A minibinder against mRNA interferase

The binder covers a mixed surface on an mRNA interferase from Actinomycetota. Loops supply arginines, leucines, a histidine, a glutamate and a tyrosine, strands add further arginines, and a helix presents aromatic side chains.

The target sequence: MIRRGDVVIADLSPVVGHERGGRRPVLVLSAAPYNTWPIGMVIIAPITSTDRGLRHHVAIGKEAGLRGSSFVMPEYVRAISQRRLADRPLGVATPQTLQEVQRWISDFTTDLS

The starting minibinder, 70 residues long: MTQEEFEKLLDKADKIIREDAGEIGVPPPGLRMIVIRGFAMSFGFNKEQTEVFRKRALKLFDELEEEQKQ

Here is the predicted structure of the unmutated complex.
């Protein structure tokens, strides 16, 4: 069962059948009600190992099953097919990491004056 | 920020956008403004700077999307 907070390898390549070029870890943001719908979708944010120096990128690492220092990219939140996910998660993000990612997504989608 | 600092950040954003498009694909039109807002908030762009960046970034997304169709 796919769970909110799971860190999972996903195939994010833009072209179906393009091996290797698009596989990277993602953070699952959607919860069981969404993840169990027959539509077969999951909402994720990608993770990069590259430190781009962006304040809105959220640090994540070995505590979530990653090999080293990495960064969640909340601005690239999207729905993808569950078929793109590897069978087993690498680990689970902390509640603190999830909260920070959701805060950025909220900030991006609201008109803050 | 100075105009020189702004232009350096524009170049940095361009580089990141190109790299991200290669790794995770060009964002669909509805997501592009979210990506743009992320940069603007992180770099501290004011309203005018954000508008300059928005036009530049949207053009770059269009170019990258067209390249993917080939």
């Amino acid at each position: 069962m796919i769970r909110r907070g799971d860190v999972v390898i996903a195939d994010l390549s833009p072209v179906v059948g393009h091996e290797r070029g698009g596989r990277r870890p993602v953070l699952v943001l959607s919860a069981a009600p969404y993840n169990t719908w027959p539509i077969g979708m999951v909402i994720i944010a990608p993770i990069t190992s590259t430190d781009r120096g962006l304040r809105h990128h959220v640090a994540i690492g070995k505590e979530a099953g990653l090999r080293g220092s990495s960064f969640v990219m909340p601005e690239y939140v999207r729905a993808i097919s569950q078929r793109r996910l590897a069978d087993r998660p690498l680990g689970v993000a902390t509640p603190q990491t999830l909260q920070e990612v959701q805060r950025w997504i909220s900030d991006f989608t609201t008109d803050l004056s | 920020m100075t105009q020189e600092e702004f232009e350096k950040l524009l170049d940095k954003a361009d580089k990141i956008i190109r790299e991200d498009a290669g790794e995770i694909g060009v964002p669909p039109p509805g997501l592009r403004m979210i990506v743009i807002r992320g940069f603007a908030m992180s770099f501290g762009f004011n309203k005018e700077q954000t508008e300059v960046f928005r036009k530049r970034a949207l053009k770059l997304f269009d170019e990258l999307e067209e390249e993917q169709k080939q």

The binder's first helix meets target Arg24, Arg52 and Tyr76. Its second helix lies against the target's Leu54 to His56 loop, Glu75, Tyr76 and Phe108. All structures and binding effects here are computed rather than measured, so read them as predictions. Every substitution is in the binder, and each step starts from the best design so far.

We begin with S42L. Binder Ser42, in the second helix, hydrogen bonds to the backbone of target Arg55 and His56 and to the His56 side chain. In a phrase, the prediction is far worse. No reliable bound arrangement emerges, plausibly because leucine is bulkier and lacks the hydroxyl that makes those bonds.

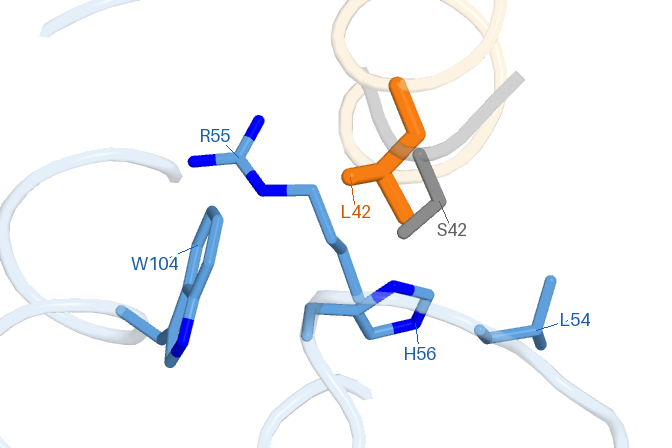
S42L beside target Arg55 and His56, with the old side chain gray, the new one orange and target residues blue. Each close-up shows one of several predicted models, with close polar atoms joined by dashes; the text follows the consensus of the predictions, so the two can differ.

The next step pairs R37A with F39D in the second helix, where binder Arg37 rests on target Phe108 and binder Phe39 on target Leu54. Binding-wise, the variant is predicted to be severely impaired. The binder cannot be placed with confidence. Lost packing is a likely cause, but neither substitution can be singled out.

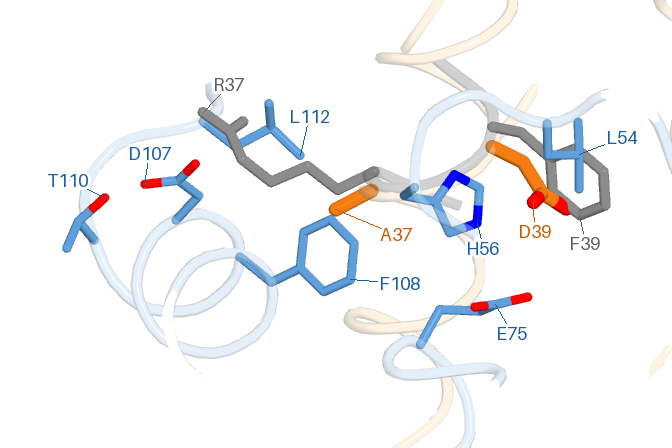
R37A and F39D with target Leu54, Glu75 and Phe108.

Now take D20Y with S42Y. Binder Asp20, in the first helix, forms a salt bridge with target Arg52 and a hydrogen bond to target Tyr76, while binder Ser42 holds the target's His56 loop. In this variant, modelled recognition of the target is far poorer than in the starting design. Its placement is uncertain. Two large rings may crowd sites suited to small polar groups, though their effects cannot be separated.

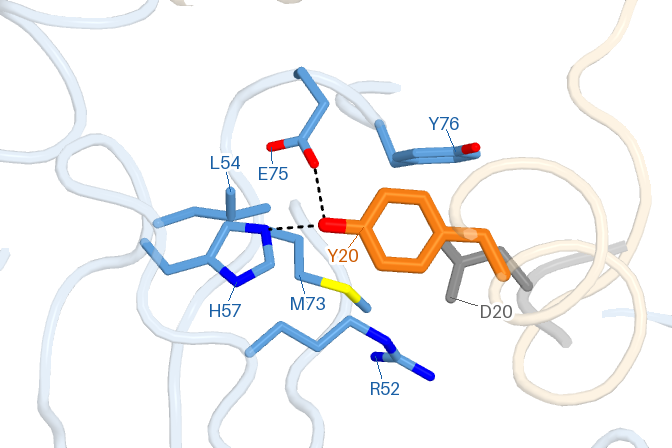
D20Y near target Arg52, Glu75 and Tyr76.

E23R changes binder Glu23, a first-helix residue that forms salt bridges with target Arg24 and Arg52. Incorporating it is predicted to reduce affinity. The new arginine sits near the same positive side chains, so repulsion probably replaces attraction.

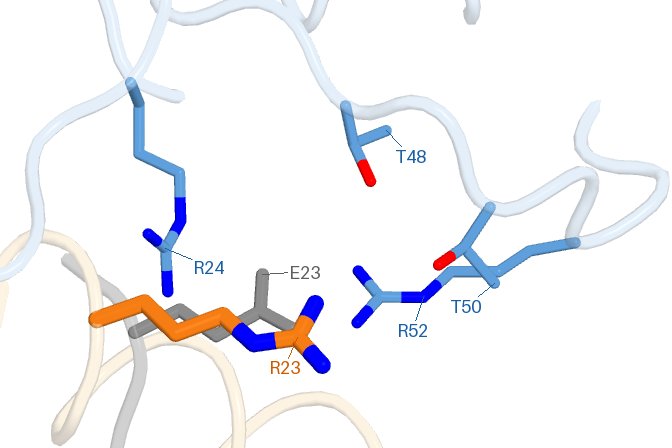
E23R with target Arg24 and Arg52.

R37H replaces the binder arginine that leans on target Phe108. We would expect binding to be weaker than the starting design's. Histidine keeps that contact, touches target Leu112 and hydrogen bonds to the backbone of target Asp107. These contacts do not explain the decline.

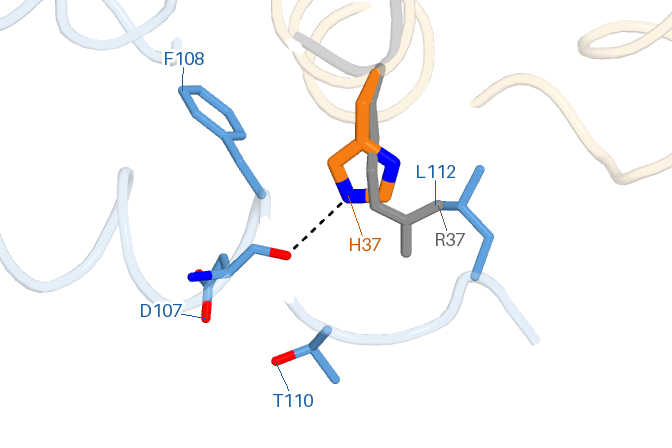
R37H beside target Asp107, Phe108 and Leu112.

F43A trims binder Phe43, which lies against target Leu54 from the second helix. In a word, the prediction is neutral. Alanine makes no lasting contact, suggesting that the ring contributes little. The starting design remains the best so far.

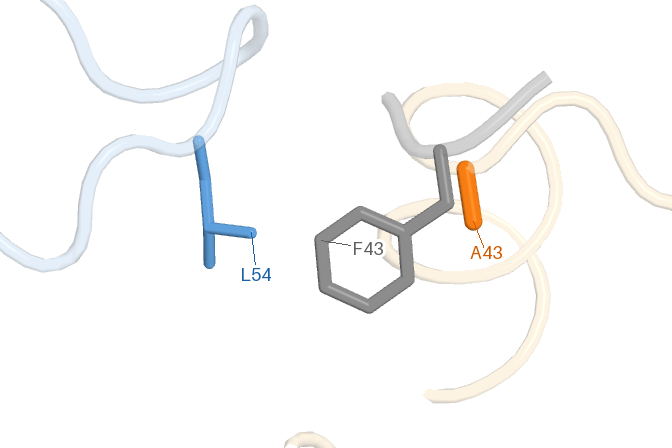
F43A next to target Leu54.

V35P alters binder Val35, a second-helix residue resting on target Glu75 and Tyr76. Binding-wise, the variant is predicted to be improved. Proline touches the same pair, so the contacts offer no clear reason. Although it often disrupts helices, its compact ring and restricted backbone may suit the local shape. V35P is carried forward.

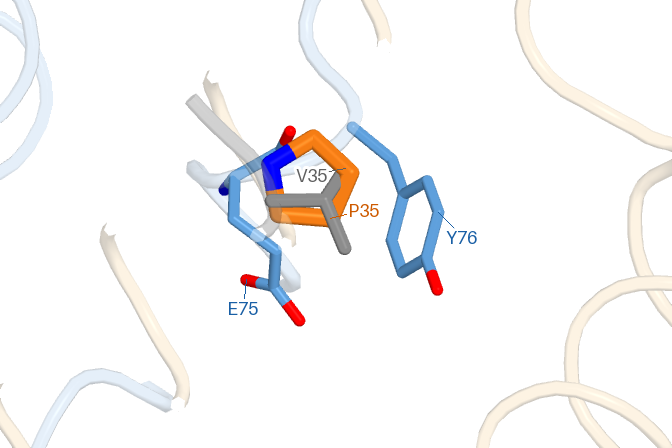
V35P against target Glu75 and Tyr76.

E23G removes the binder glutamate that pairs with target Arg24 and Arg52 and now also hydrogen bonds to target Thr48. Predicted recognition is poorer than in the best design so far. Glycine only grazes target Arg24 and a few nearby residues, and the missing salt bridges are the likely cost.

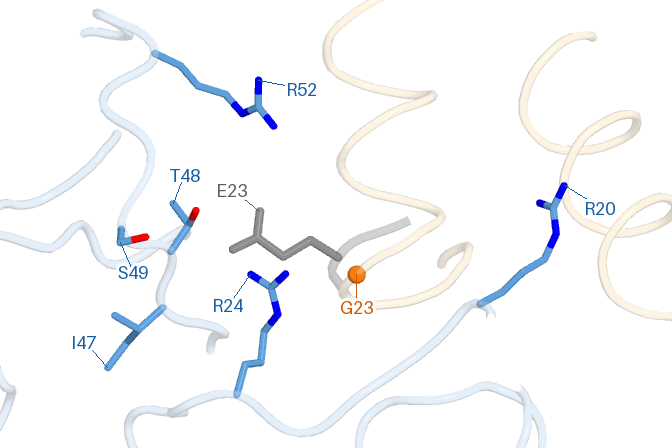
E23G with target Arg24, Thr48 and Arg52.

G38A adds a methyl group to binder Gly38, whose backbone hydrogen bonds to target His56 from the second helix. Incorporating it is predicted to boost affinity. Alanine nestles against target His56, Glu75 and Phe108, probably filling a small gap, although binder Ser42 loses its bond to the backbone of target Arg55. G38A joins V35P in the best design so far.

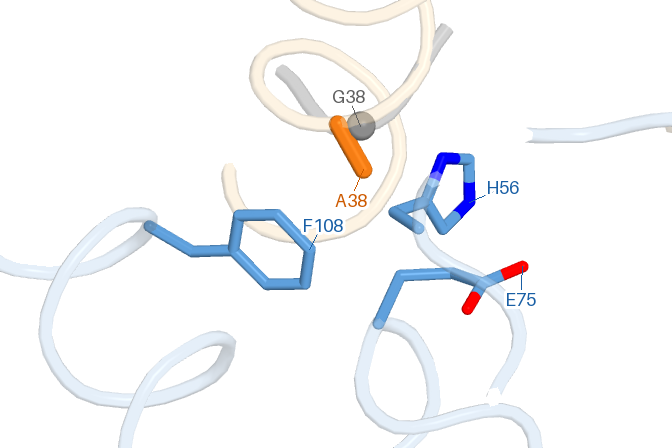
G38A among target His56, Glu75 and Phe108.

F43L exchanges the binder ring on target Leu54 for a branched side chain. We would expect binding on par with the best design so far. Leucine only brushes target Leu54, again suggesting a peripheral position. Binder Phe43 stays.

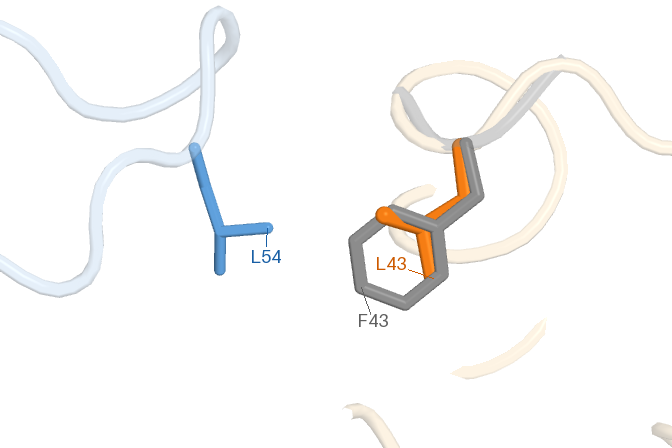
F43L beside target Leu54.

The next step combines E23G and R37K. Binder Glu23 engages target Arg24, Thr48 and Arg52, while binder Arg37 touches target Phe108 and bonds to the backbone of target Asp107. In a word, the prediction is better. Glycine scarcely reaches target Arg24, whereas lysine lies along target Phe108, Asp111 and Leu112 and hydrogen bonds to the Asp111 backbone. Elsewhere, binder Ala21 meets target Tyr76, binder Gly25 bonds to target Arg78, and binder Asp20 leaves target Tyr76 and the like-charged Glu75.

Since E23G alone fares worse, it is tempting to credit lysine. However, that comparison predates G38A, and R37K is not tested alone, so the gain belongs to the pair. Both are carried forward.

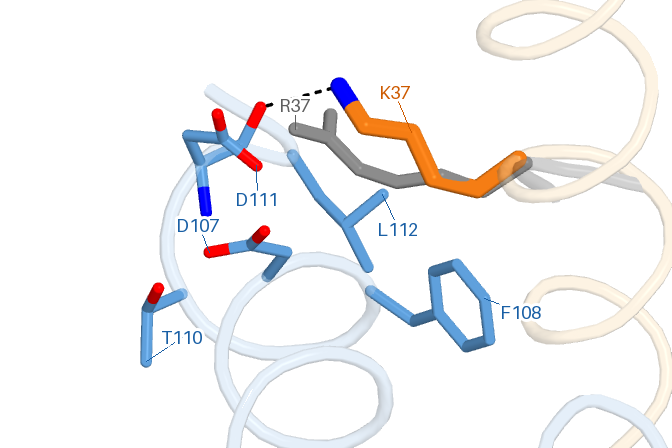
R37K with target Phe108, Asp111 and Leu112.

F39R puts a charge where binder Phe39 covers target Leu54. Binding-wise, the variant is predicted to be greatly impaired. Arginine still touches that leucine and adds a salt bridge to target Glu75 and a hydrogen bond to target Tyr76, but binder Ala21 and Gly25 lose their recently gained contacts. The new bonds may not repay the cost of stripping water from a charge at a hydrophobic contact.

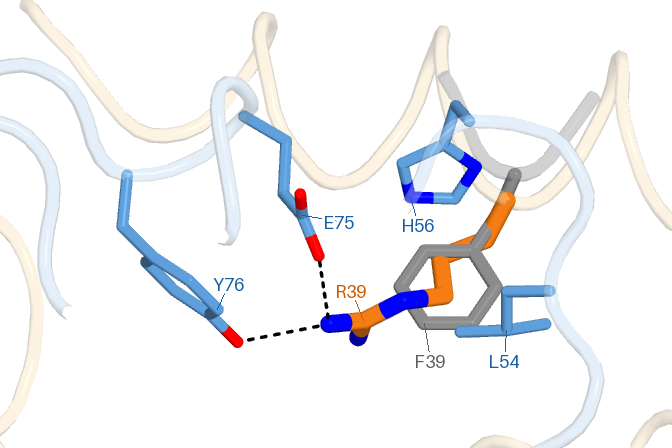
F39R near target Leu54, Glu75 and Tyr76.

P35F enlarges binder Pro35, which sits on target Glu75 and Tyr76. Modelled recognition is poorer than in the best design so far. Phenylalanine keeps both partners, but the binder's first helix loses some packing against target Arg52, Leu54 and Met73. The larger ring may shift how the binder sits.

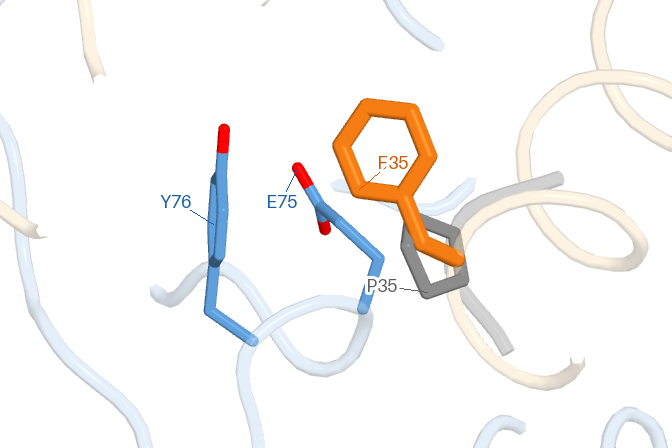
P35F against target Glu75 and Tyr76.

I24Q changes binder Ile24, a first-helix residue surrounded by target Leu12, Arg24, Pro46, Met73, Tyr76 and Arg78. Incorporating it is predicted to reduce affinity sharply. Glutamine retains the backbone hydrogen bond to target Arg78 but packs only against target Leu12 and Pro46. A polar amide probably suits this largely hydrophobic pocket poorly.

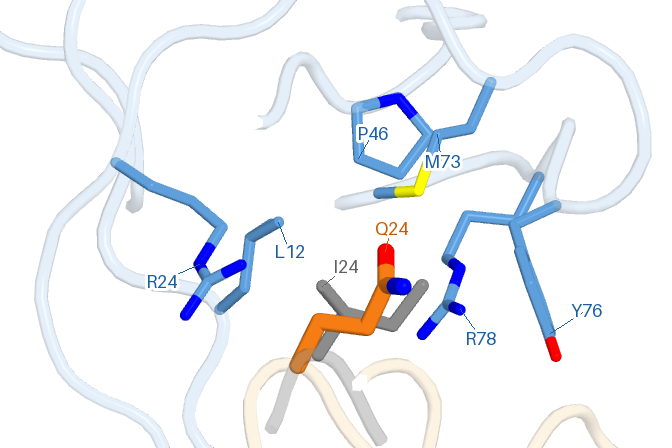
I24Q among target Leu12, Pro46, Met73 and Tyr76.

G25E gives a side chain to binder Gly25, a loop residue whose backbone bonds to target Arg78. We would expect binding about equal to that of the best design so far. Glutamate keeps that bond and adds a salt bridge to target Arg84, packing against target Pro14 and a backbone bond with target Leu12. However, binder Ile24 loses touch with target Pro46, Met73 and Tyr76, so gains and losses may cancel. Glycine stays.

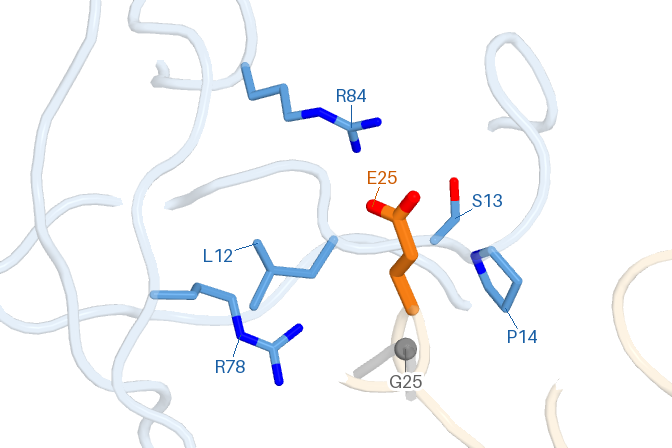
G25E with target Leu12, Pro14, Arg78 and Arg84.

P35V restores the original valine where binder Pro35 meets target Glu75 and Tyr76. In a word, the prediction is worse. Valine contacts the same pair, but binder Asp20 again approaches the negative target Glu75, and binder Ala21 leaves target Tyr76. Proline may therefore matter through the way it seats the binder.

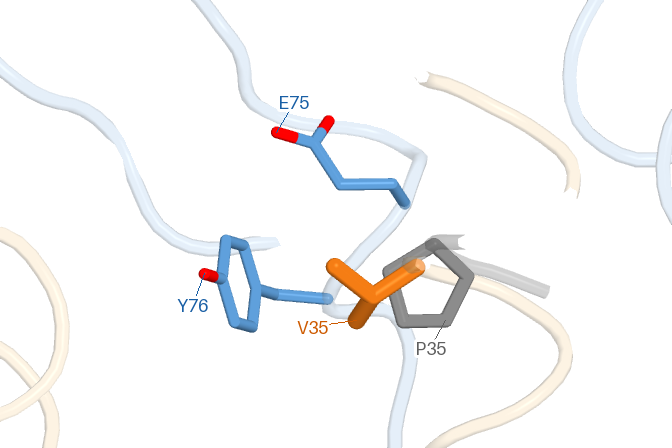
P35V beside target Glu75 and Tyr76.

The best design overall carries E23G, V35P, R37K and G38A. It is predicted to bind far better than the starting design, and its interface is modelled with confidence.

Its sequence: MTQEEFEKLLDKADKIIREDAGGIGVPPPGLRMIPIKAFAMSFGFNKEQTEVFRKRALKLFDELEEEQKQ

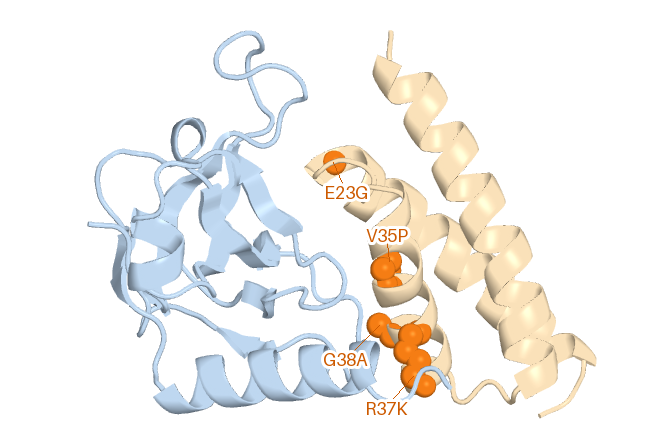
The whole final complex, with the target pale blue, the binder pale orange and side chains that differ from the start as orange spheres.

What does this target want? In the binder's first helix, the predictions favor hydrophobic Ile24 in the pocket around target Pro46, Met73 and Tyr76, and the best design retains acidic Glu19 and Asp20 facing target Arg52. In the binder's second helix, they favor Pro35 over valine or phenylalanine, Ala38 against target His56 and Phe108, nonpolar Phe39 on target Leu54, and small, hydrogen-bonding Ser42 at target His56. Binder Lys37 and Gly23 are favored as a pair, while positions 25 and 43 tolerate the substitutions tried.

On the binder, the predictions argue against bulk at position 42, charge at 39, a polar side chain at 24, histidine at 37, and either arginine or an unaccompanied change to glycine at 23. They give little reward for new salt bridges that come at the expense of existing packing.